Design notes on a minibinder for a polyhydroxyalkanoic acid system family protein

The target is a polyhydroxyalkanoic acid system family protein from a Planctomycetaceae bacterium.
Target sequence: MSEMKFAVKHDRTLQEARDVLEQTVNDAQAKFGFMIDKITWNDDRTQAEIAAKGAEIKAWVDPTEVHLTLDIPLLNKFLSGPIIQNLKGLVEDNFQKKLTDDSV
Starting binder, 71 residues: SNLLEILKELKDLIEFIMEIMGLVRRLREGAEEKEKEKEKKEESEEERFERMLREMYDSTERMIKILEANQ

Predicted starting complex, target first:
């Protein structure tokens, strides 16, 4: 439902863009493999699909653009500006309550 | 704490998405610099998203540190 889509021009060759895509996916797998369920590449490695805990991602390159589709249902709610402020307030309220309870 | 665990999972998710957005950033840099040299540009949709991710990450990390200091 809450998919985010980006299509951004690049000045690279297709091969350079493919190399950057592959490196980016490999780096993400190295750092975040613990939350990645599956990575699926197309035949010429211009498109990767990543299934991860809390996110479904499709990334691909063509000769002029890089494309990214992100499906992150819970994060989309938190990435609106008011949600960040509400989360911050929640933590501050819990911190205040713990201090008060300990003082009694 | 249930809240602490939720915040740690959120931090990991944000950091993962920030790593993925590196794809767009690395491929956009040449085109982005040309546009900046021509004239000042409004923040793009992907730049706004990256800024929101950084703000969310920083806030989440700070909240985790506060909660851990009180364990």
């Amino acid at each position: 439902m809450s998919e985010m889509k980006f299509a951004v021009k690049h000045d690279r060759t297709l091969q350079e863009a493919r190399d950057v895509l592959e490196q980016t996916v490999n780096d993400a797998q190295a750092k975040f493999g613990f939350m990645i369920d599956k990575i699926t590449w197309n035949d010429d490695r211009t498109q990767a699909e990543i299934a991860a805990k809390g996110a479904e991602i499709k990334a691909w390159v063509d000769p002029t653009e890089v494309h990214l589709t992100l499906d992150i249902p819970l994060l989309n709610k938190f990435l609106s500006g008011p949600i960040i402020q509400n989360l911050k307030g929640l933590v501050e309220d819990n911190f205040q309550k713990k201090l008060t309870d300990d003082s009694v | 704490s249930n809240l602490l665990e939720i915040l740690k999972e959120l931090k990991d998710l944000i950091e993962f998405i920030m790593e993925i957005m590196g794809l767009v950033r690395r491929l956009r840099e040449g085109a982005e610099e040309k546009e900046k040299e021509k004239e000042k540009k409004e923040e793009s949709e992907e730049e706004r998203f990256e800024r929101m991710l950084r703000e969310m990450y920083d806030s989440t990390e700070r909240m985790i540190k506060i909660l851990e200091a009180n364990q």
Every structure and every binding outcome described here is calculated by a model; none has been measured.

The first design carries p.Leu13Gln/p.Leu27His, both in the binder's first helix. It is predicted to destabilize the complex, so the starting sequence remains the best design so far. Leu13 lies against the target's Ile72, while Gln13 turns to the target's Met35. Leu27 sits among the target's Arg12, Ala17, Val20 and Val66. His27 keeps most of that company, adds His10, Leu21 and Val61, and its side chain hydrogen-bonds to the backbone of Ala17. More contacts do not mean a better prediction here, perhaps because two polar side chains replace greasy ones on a largely nonpolar surface. The pair cannot be separated.

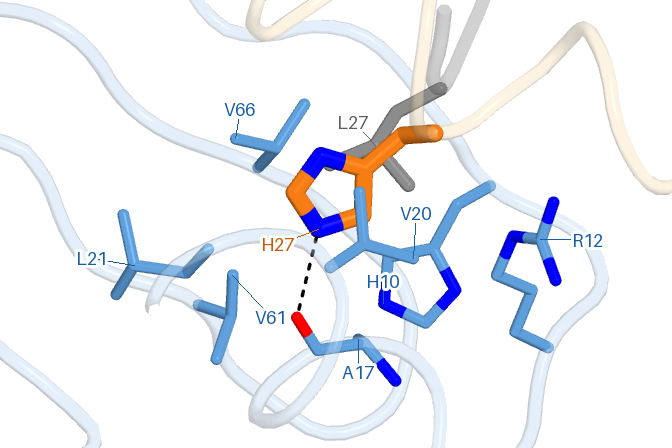
Close-up of p.Leu27His, with the old side chain in gray, the new one in orange and the target's residues, including Ala17, Val20 and Val66, in blue. Each close-up shows one of several predicted models, with close polar atoms joined by dashes; the text follows the consensus of the predictions, so the two can differ.

The next design joins p.Glu15Met in the first helix to p.Phe49Val in the third. It comes out behind in the prediction, and the starting sequence is kept. Residue 15 touches the target's Phe32 both before and after. The larger change is at 49, where Phe reaches the target's Met4, Phe6, Leu70 and Leu79, and Val keeps only Met4 and Phe6. The likely reason is size: the smaller side chain covers less of this nonpolar patch, though Met15 may also contribute.

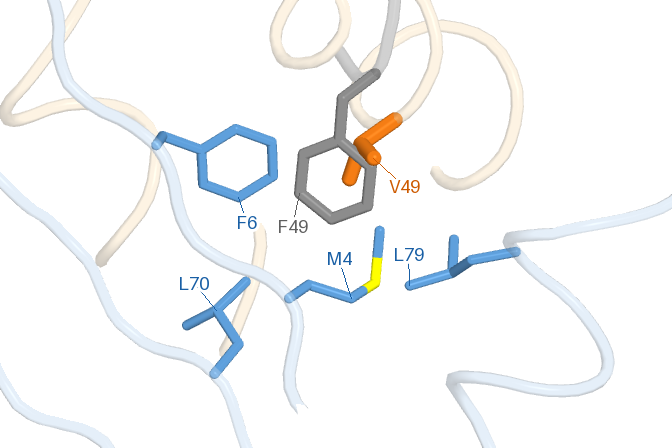
Close-up of p.Phe49Val with the target's Met4, Phe6, Leu70 and Leu79.

Now p.Arg28Lys, in the loop after the first helix, is paired with p.Met52Val in the third helix. The design is predicted to bind about as well as the best design so far, which therefore stays in place. Lys28 lies against the target's Val8 just as Arg28 does, and Val52 still meets the target's Leu79 in place of Met52. Both swaps preserve the character of the side chain, positive at 28 and nonpolar at 52, which may be why so little changes.

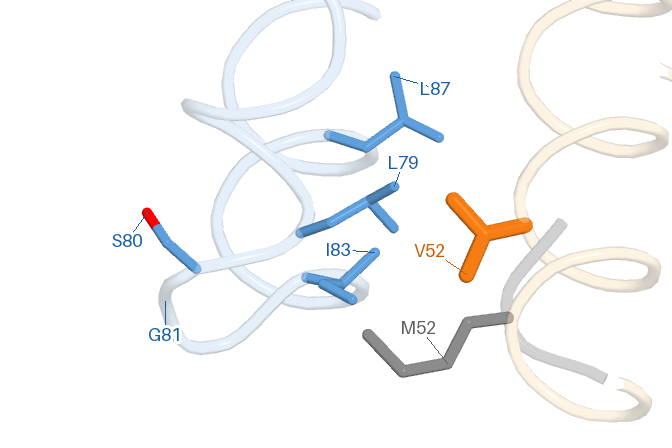
Close-up of p.Met52Val, with the target's Leu79 and Leu87 among the residues drawn.

The same loop position changes again in p.Arg28Leu/p.Ile66Lys, the second mutation lying near the end of the third helix. This design is computed to be unfavorable compared with the starting sequence, which is retained. Leu28 still rests on the target's Val8. Ile66 touches the target's Phe95, and Lys66 touches both Phe95 and Val91. A plausible reason is that a charged side chain is a poor partner for these two nonpolar residues, even when it reaches them. The loss of positive charge at 28 could matter too, and the pair leaves that open.

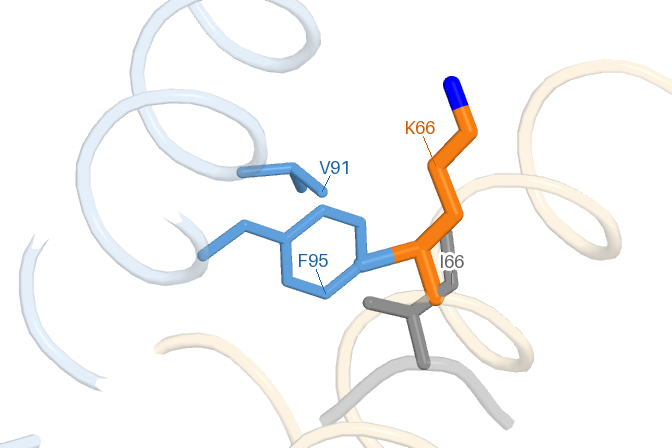
Close-up of p.Ile66Lys beside the target's Val91 and Phe95.

In p.Phe16Val/p.Arg26His, both mutations fall in the first helix. The design is expected to reduce affinity and is not carried forward. Phe16 fills a pocket formed by the target's Phe32, Met35, Ile36, Ala52 and Ile57, and Val16 holds on to only Phe32 and Met35. At 26, the hydrogen bond from the binder's backbone to the target's Arg12 survives, but contact with the target's Val20 and the hydrogen bond to its Thr24 disappear. Lost nonpolar contact at 16 probably counts against the design, but so may the losses at 26.

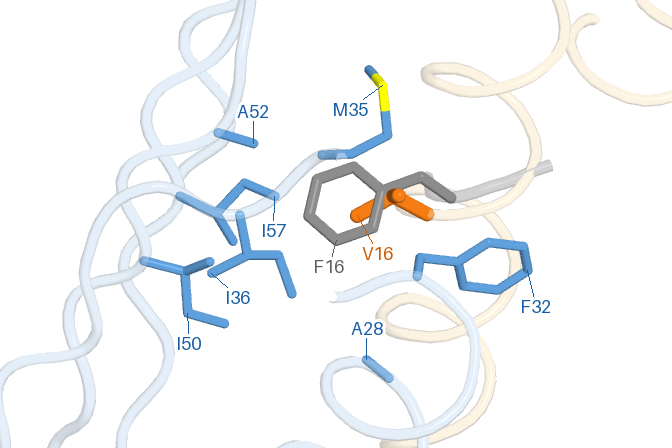
Close-up of p.Phe16Val with the target's Phe32, Met35, Ile36, Ala52 and Ile57 among the residues shown.

Next, p.Arg28Lys returns, this time with p.Leu53Glu in the third helix. The design is predicted to destabilize the complex by a wide margin, and the starting sequence stays on top. Lys28 now only grazes the target's Lys9 instead of resting on Val8. Leu53 is lightly placed near the target's Leu75 and Leu79, and Glu53 has no lasting contact with the target at all. The same Lys28 is neutral in its earlier pairing, so suspicion falls on Glu53, whose negative charge suits a nonpolar neighborhood badly. Even so, the size of the drop exceeds what such a light contact would suggest.

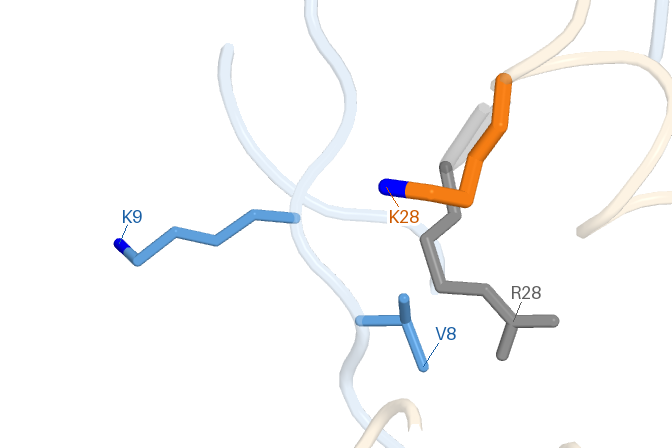
Close-up of p.Arg28Lys near the target's Val8 and Lys9.

The design with p.Leu13Val/p.Ile20Pro alters two positions in the first helix. It falls far behind in the prediction and is set aside. Val13 leaves the target's Ile72 for Gly54. Pro20 still touches the target's Ile57 and Leu68, exactly as Ile20 does, so its direct contacts explain nothing. The likelier cause is that proline lacks the backbone hydrogen that a helix uses for its internal hydrogen bonds, although the shorter Val13 could add to the loss.

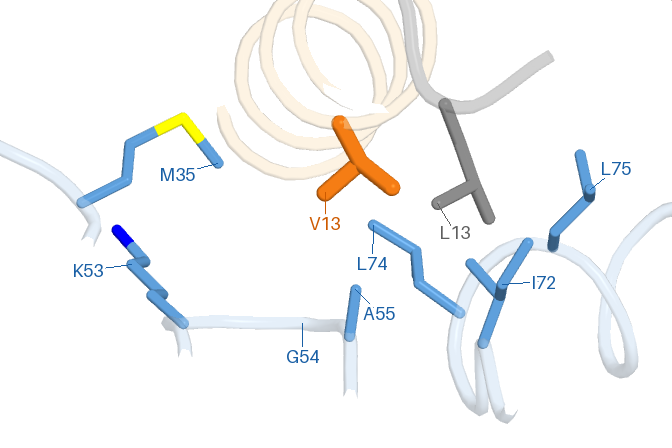
Close-up of p.Leu13Val, with the target's Gly54, Ile72 and Leu75 among the residues drawn.

Position 20 changes once more in p.Glu19His/p.Ile20Ala. Little separates this design from the best design so far in the prediction, and the starting sequence is kept. Glu19 forms a salt bridge with the target's Lys31 but also sits near the like charge of the target's Asp27. His19 gives up the salt bridge, and its side chain hydrogen-bonds to the backbone of the target's Thr24 and Ala28. Ala20 makes only slight contact with the target's Ile57 and Leu68. Gains and losses at 19 may roughly cancel, while the small side chain at 20 seems to be tolerated.

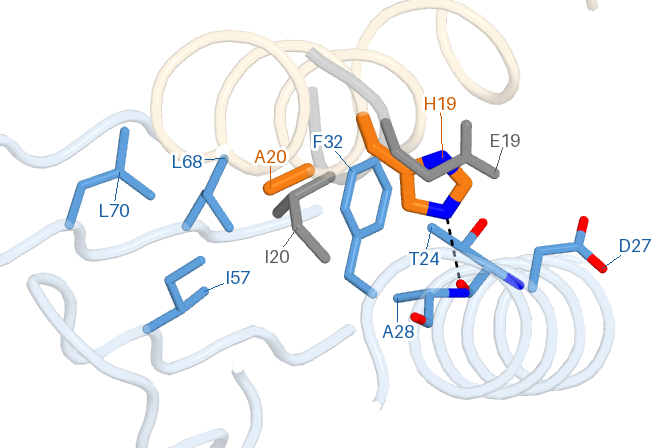
Close-up of p.Glu19His/p.Ile20Ala with the target's Asp27, Ala28, Phe32, Ile57 and Leu68 among the residues shown.

One nonpolar residue replaces another at each end of the interface in p.Leu10Met/p.Ile66Leu. The prediction shows no real change, so the best design so far is still the starting sequence. Met10 keeps the target's Phe78 and adds Leu74. Leu66 keeps the target's Phe95 and adds Val91. The nonpolar character is unchanged at both positions, which fits the flat result, and the extra contacts bring no visible benefit.

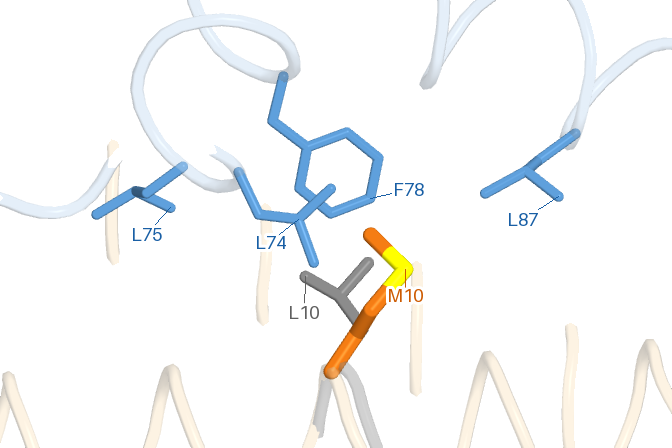
Close-up of p.Leu10Met with the target's Leu74, Leu75, Phe78 and Leu87.

The following design combines p.Arg62Ser and p.Leu67Ile, both in the third helix. It comes out ahead in the prediction and becomes the best design so far, so both mutations are carried forward. Arg62 has no steady contact with the target, and Ser62 only brushes Lys88. Leu67 lies on the target's Val91, whereas Ile67 meets both Val91 and Phe95. Better nonpolar cover from Ile67 may help, as may removing a positive charge close to the target's Lys88. The two effects are not separated.

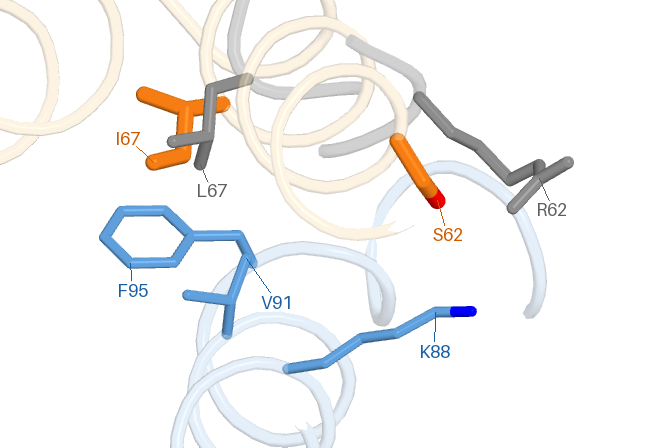
Close-up of p.Leu67Ile/p.Arg62Ser with the target's Lys88, Val91 and Phe95.

On that background, p.Glu15Phe in the first helix joins p.Met63Ile in the third. The design is predicted to be roughly equal to the best design so far, which is retained. Phe15 stays against the target's Phe32, as Glu15 does. Met63 touches the target's Ile84, Leu87, Lys88 and Val91, and Ile63 keeps all of these but Ile84. A nonpolar side chain remains at 63, which probably limits the cost, and an aromatic one at 15 brings no clear gain.

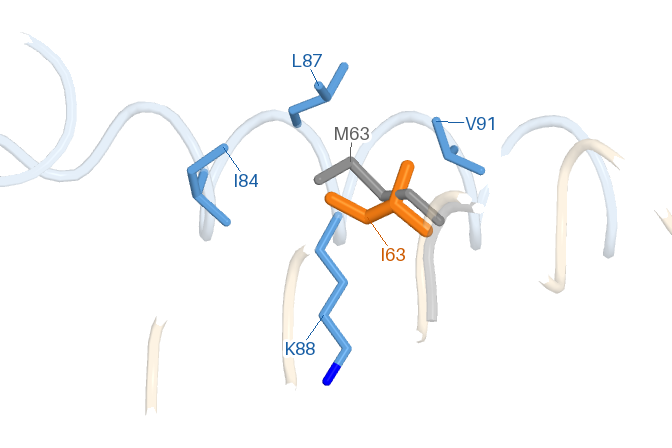
Close-up of p.Met63Ile with the target's Ile84, Leu87, Lys88 and Val91.

Position 63 appears again in p.Glu45Trp/p.Met63Gln, with both mutations in the third helix. This design is computed to be unfavorable and is not kept. Trp45 touches the target's Phe6, as Glu45 does, and also Met4. Gln63 retains only Val91 of the four target residues that Met63 meets. Polar Gln is probably a weaker partner for this mostly nonpolar patch, but Phe49 also loses its contacts with the target's Ile72 and Leu79, and the bulky Trp45 cannot be ruled out as a cause.

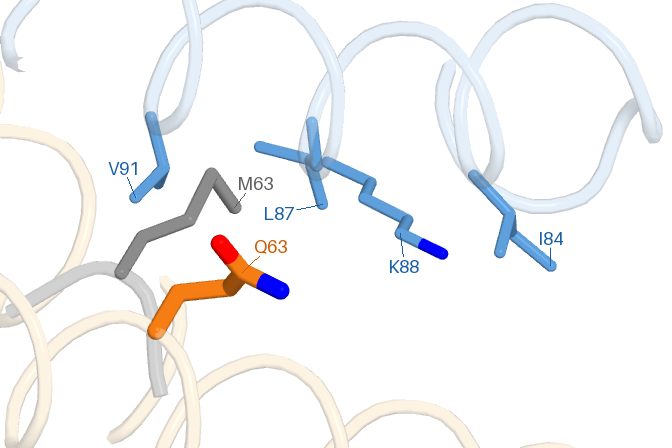
Close-up of p.Met63Gln with the target's Ile84, Leu87, Lys88 and Val91.

Two alanines enter together in p.Glu29Ala/p.Met56Ala, one in the loop after the first helix and one in the third helix. The design is expected to enhance affinity, and it replaces the best design so far with both mutations in place. Glu29 has no steady contact with the target. Ala29 shares a backbone-to-backbone hydrogen bond with the target's Lys9 and lies against its His10 and Asp11. Met56, by contrast, gives up most of its hold on the target's Leu75, Phe78, Leu79 and Ile84. Removing a negative charge near Asp11 may be what helps, but no design tests either alanine alone.

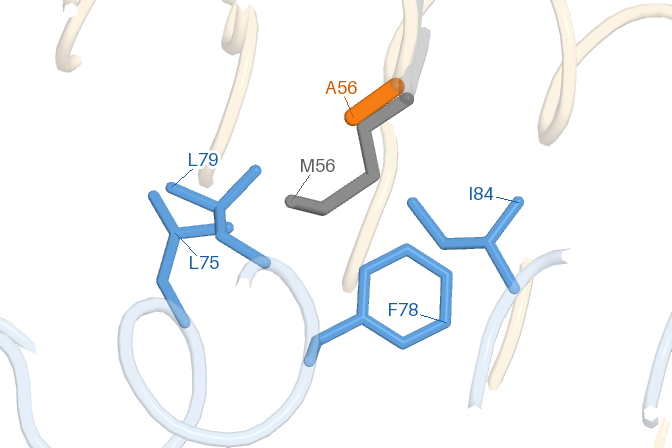
Close-up of p.Met56Ala with the target's Leu75, Phe78, Leu79 and Ile84.

Both mutations in p.Phe16Leu/p.Ile20Ala trim the first helix. The prediction places this design level with the best design so far, which does not change. Leu16 keeps the target's Phe32, Met35 and Ile57 but loses Ile36, Ala52 and Ala55. Ala20 still touches the target's Ile57 and Leu68. Nearby, the binder's Ile17 picks up the target's Ile57 and Leu70, which may make up for part of the lost bulk.

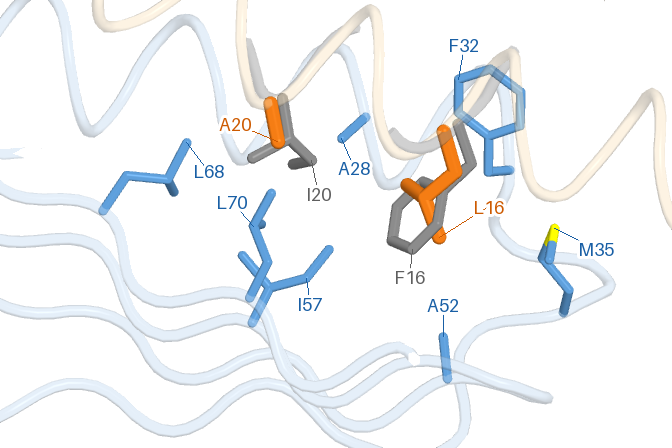
Close-up of p.Phe16Leu/p.Ile20Ala, with the target's Phe32, Met35, Ala52, Ile57 and Leu68 among the residues drawn.

Larger side chains go into the same helix in p.Leu13Tyr/p.Leu23Trp. The design is predicted to destabilize the complex strongly, and the best design so far stands. Tyr13 hydrogen-bonds through its side chain to the backbone of the target's Gly54 and touches Ala55 and Leu75, but no longer Met35. Trp23 keeps the target's Val20, Leu21, Thr24 and Val66 and adds Ala59, Val61, His67 and Leu68. The list of contacts grows while the prediction worsens. Perhaps the two aromatic rings are too bulky here, since the neighboring Ile14, Phe16 and Glu19 each lose a contact with the target.

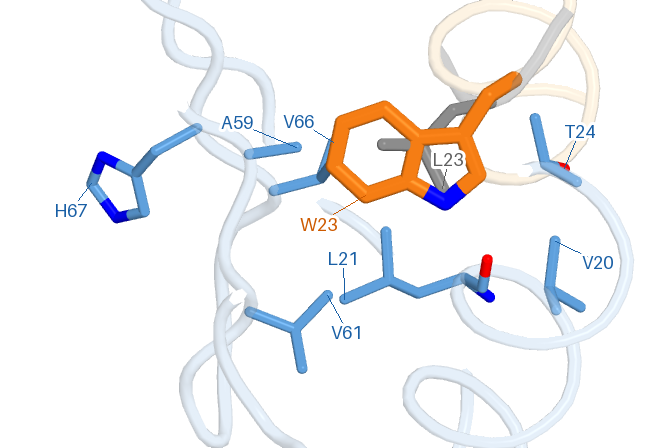
Close-up of p.Leu23Trp with the target's Val20, Leu21, Thr24, Val61 and Val66 among the residues shown.

The design p.Ile6Val/p.Lys65Arg alters one residue in the first helix and one in the third. It is predicted to leave affinity essentially unchanged, and the best design so far is retained. Neither position has steady contact with the target before or after. Each swap is also conservative, nonpolar for nonpolar and positive for positive, so a flat result is unsurprising.

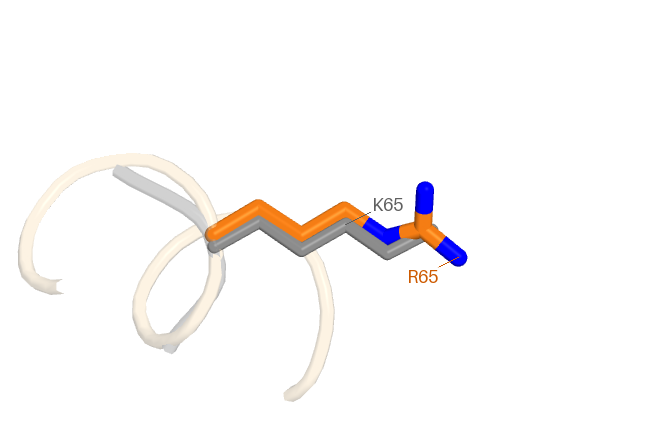
Close-up of p.Lys65Arg, where no target residue is close enough to be drawn.

In p.Phe16Leu/p.Ala31Thr, the smaller residue at 16 is combined with a mutation in the short second helix. The design neither gains nor loses noticeably in the prediction, so nothing is carried forward. Leu16 holds the target's Phe32 and Met35 and loses Ile36, Ala52, Ala55 and Ile57, while the binder's Ile17 takes up contact with Ile57. Residue 31 has no steady contact with the target as either Ala or Thr, which fits its lack of visible effect.

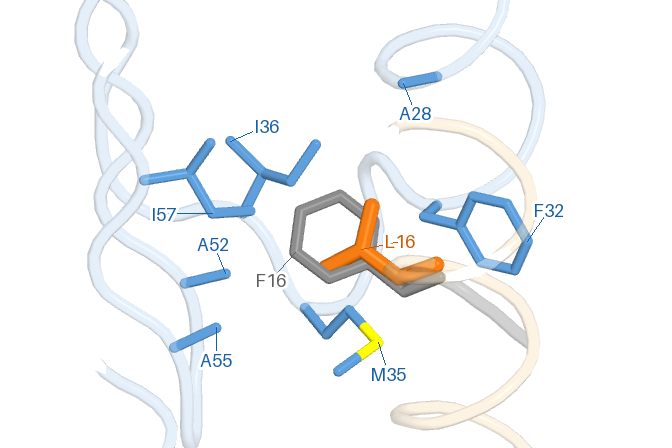
Close-up of p.Phe16Leu, with the target's Phe32, Met35, Ile36, Ala52 and Ile57 among the residues drawn.

The same mutation at 16 is combined with one in the third helix in p.Phe16Leu/p.Glu46Pro. Again the prediction stays about where it is, and the best design so far is unchanged. Leu16 behaves as before, with Ile17 once more reaching the target's Ile57. Glu46 touches the target's Phe6 and Val8, and Pro46 keeps only Phe6, while the binder's Glu45 gains contact with Phe6. Proline often disturbs a helix, and the contacts do not explain why it is tolerated here.

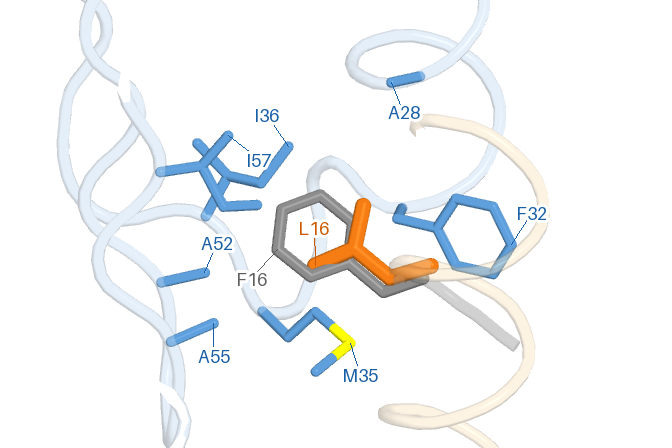
Close-up of p.Phe16Leu beside target residues that include Phe32, Met35, Ala52, Ala55 and Ile57.

The overall best design is the starting sequence with p.Glu29Ala/p.Met56Ala/p.Arg62Ser/p.Leu67Ile, and it is predicted to bind better than the start.
Final binder: SNLLEILKELKDLIEFIMEIMGLVRRLRAGAEEKEKEKEKKEESEEERFERMLREAYDSTESMIKIIEANQ

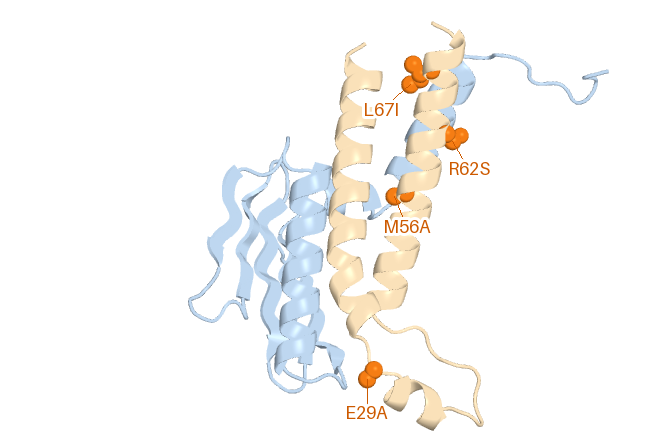
The whole final complex, with the target in pale blue, the binder in pale orange and the side chains that differ from the start as orange spheres.

Taken together, the predictions favor a binder that lays two largely nonpolar helix faces on this target. In the first helix, Leu10, Leu13, Ile14, Phe16, Ile17, Ile20, Leu23, Val24 and Leu27 carry most of the contact. In the third, Phe49, Met52, Met63, Ile66 and Ile67 do the same. Leu13 is best left alone, since Gln, Val and Tyr all appear there in losing designs, though always with a partner that may share the blame. Positions 10, 52, 63 and 66 accept another nonpolar side chain, while Gln63 and Lys66 each belong to a losing pair. Position 16 takes Leu without visible cost in three designs, and Val there remains doubtful. Position 20 tolerates Ala twice, but Pro in the middle of this helix is a likely hazard. Phe49 looks worth keeping for its broad nonpolar contact, and a negative charge at 53 is best avoided. In the loop, a small uncharged residue at 29 beside the target's Lys9, His10 and Asp11 belongs to a winning pair, as does Ile67 against the target's Val91 and Phe95, but neither is proven as the cause. Finally, extra contacts alone are a poor guide: His27, Tyr13 and Trp23 all add some, and the designs that contain them are predicted to bind worse.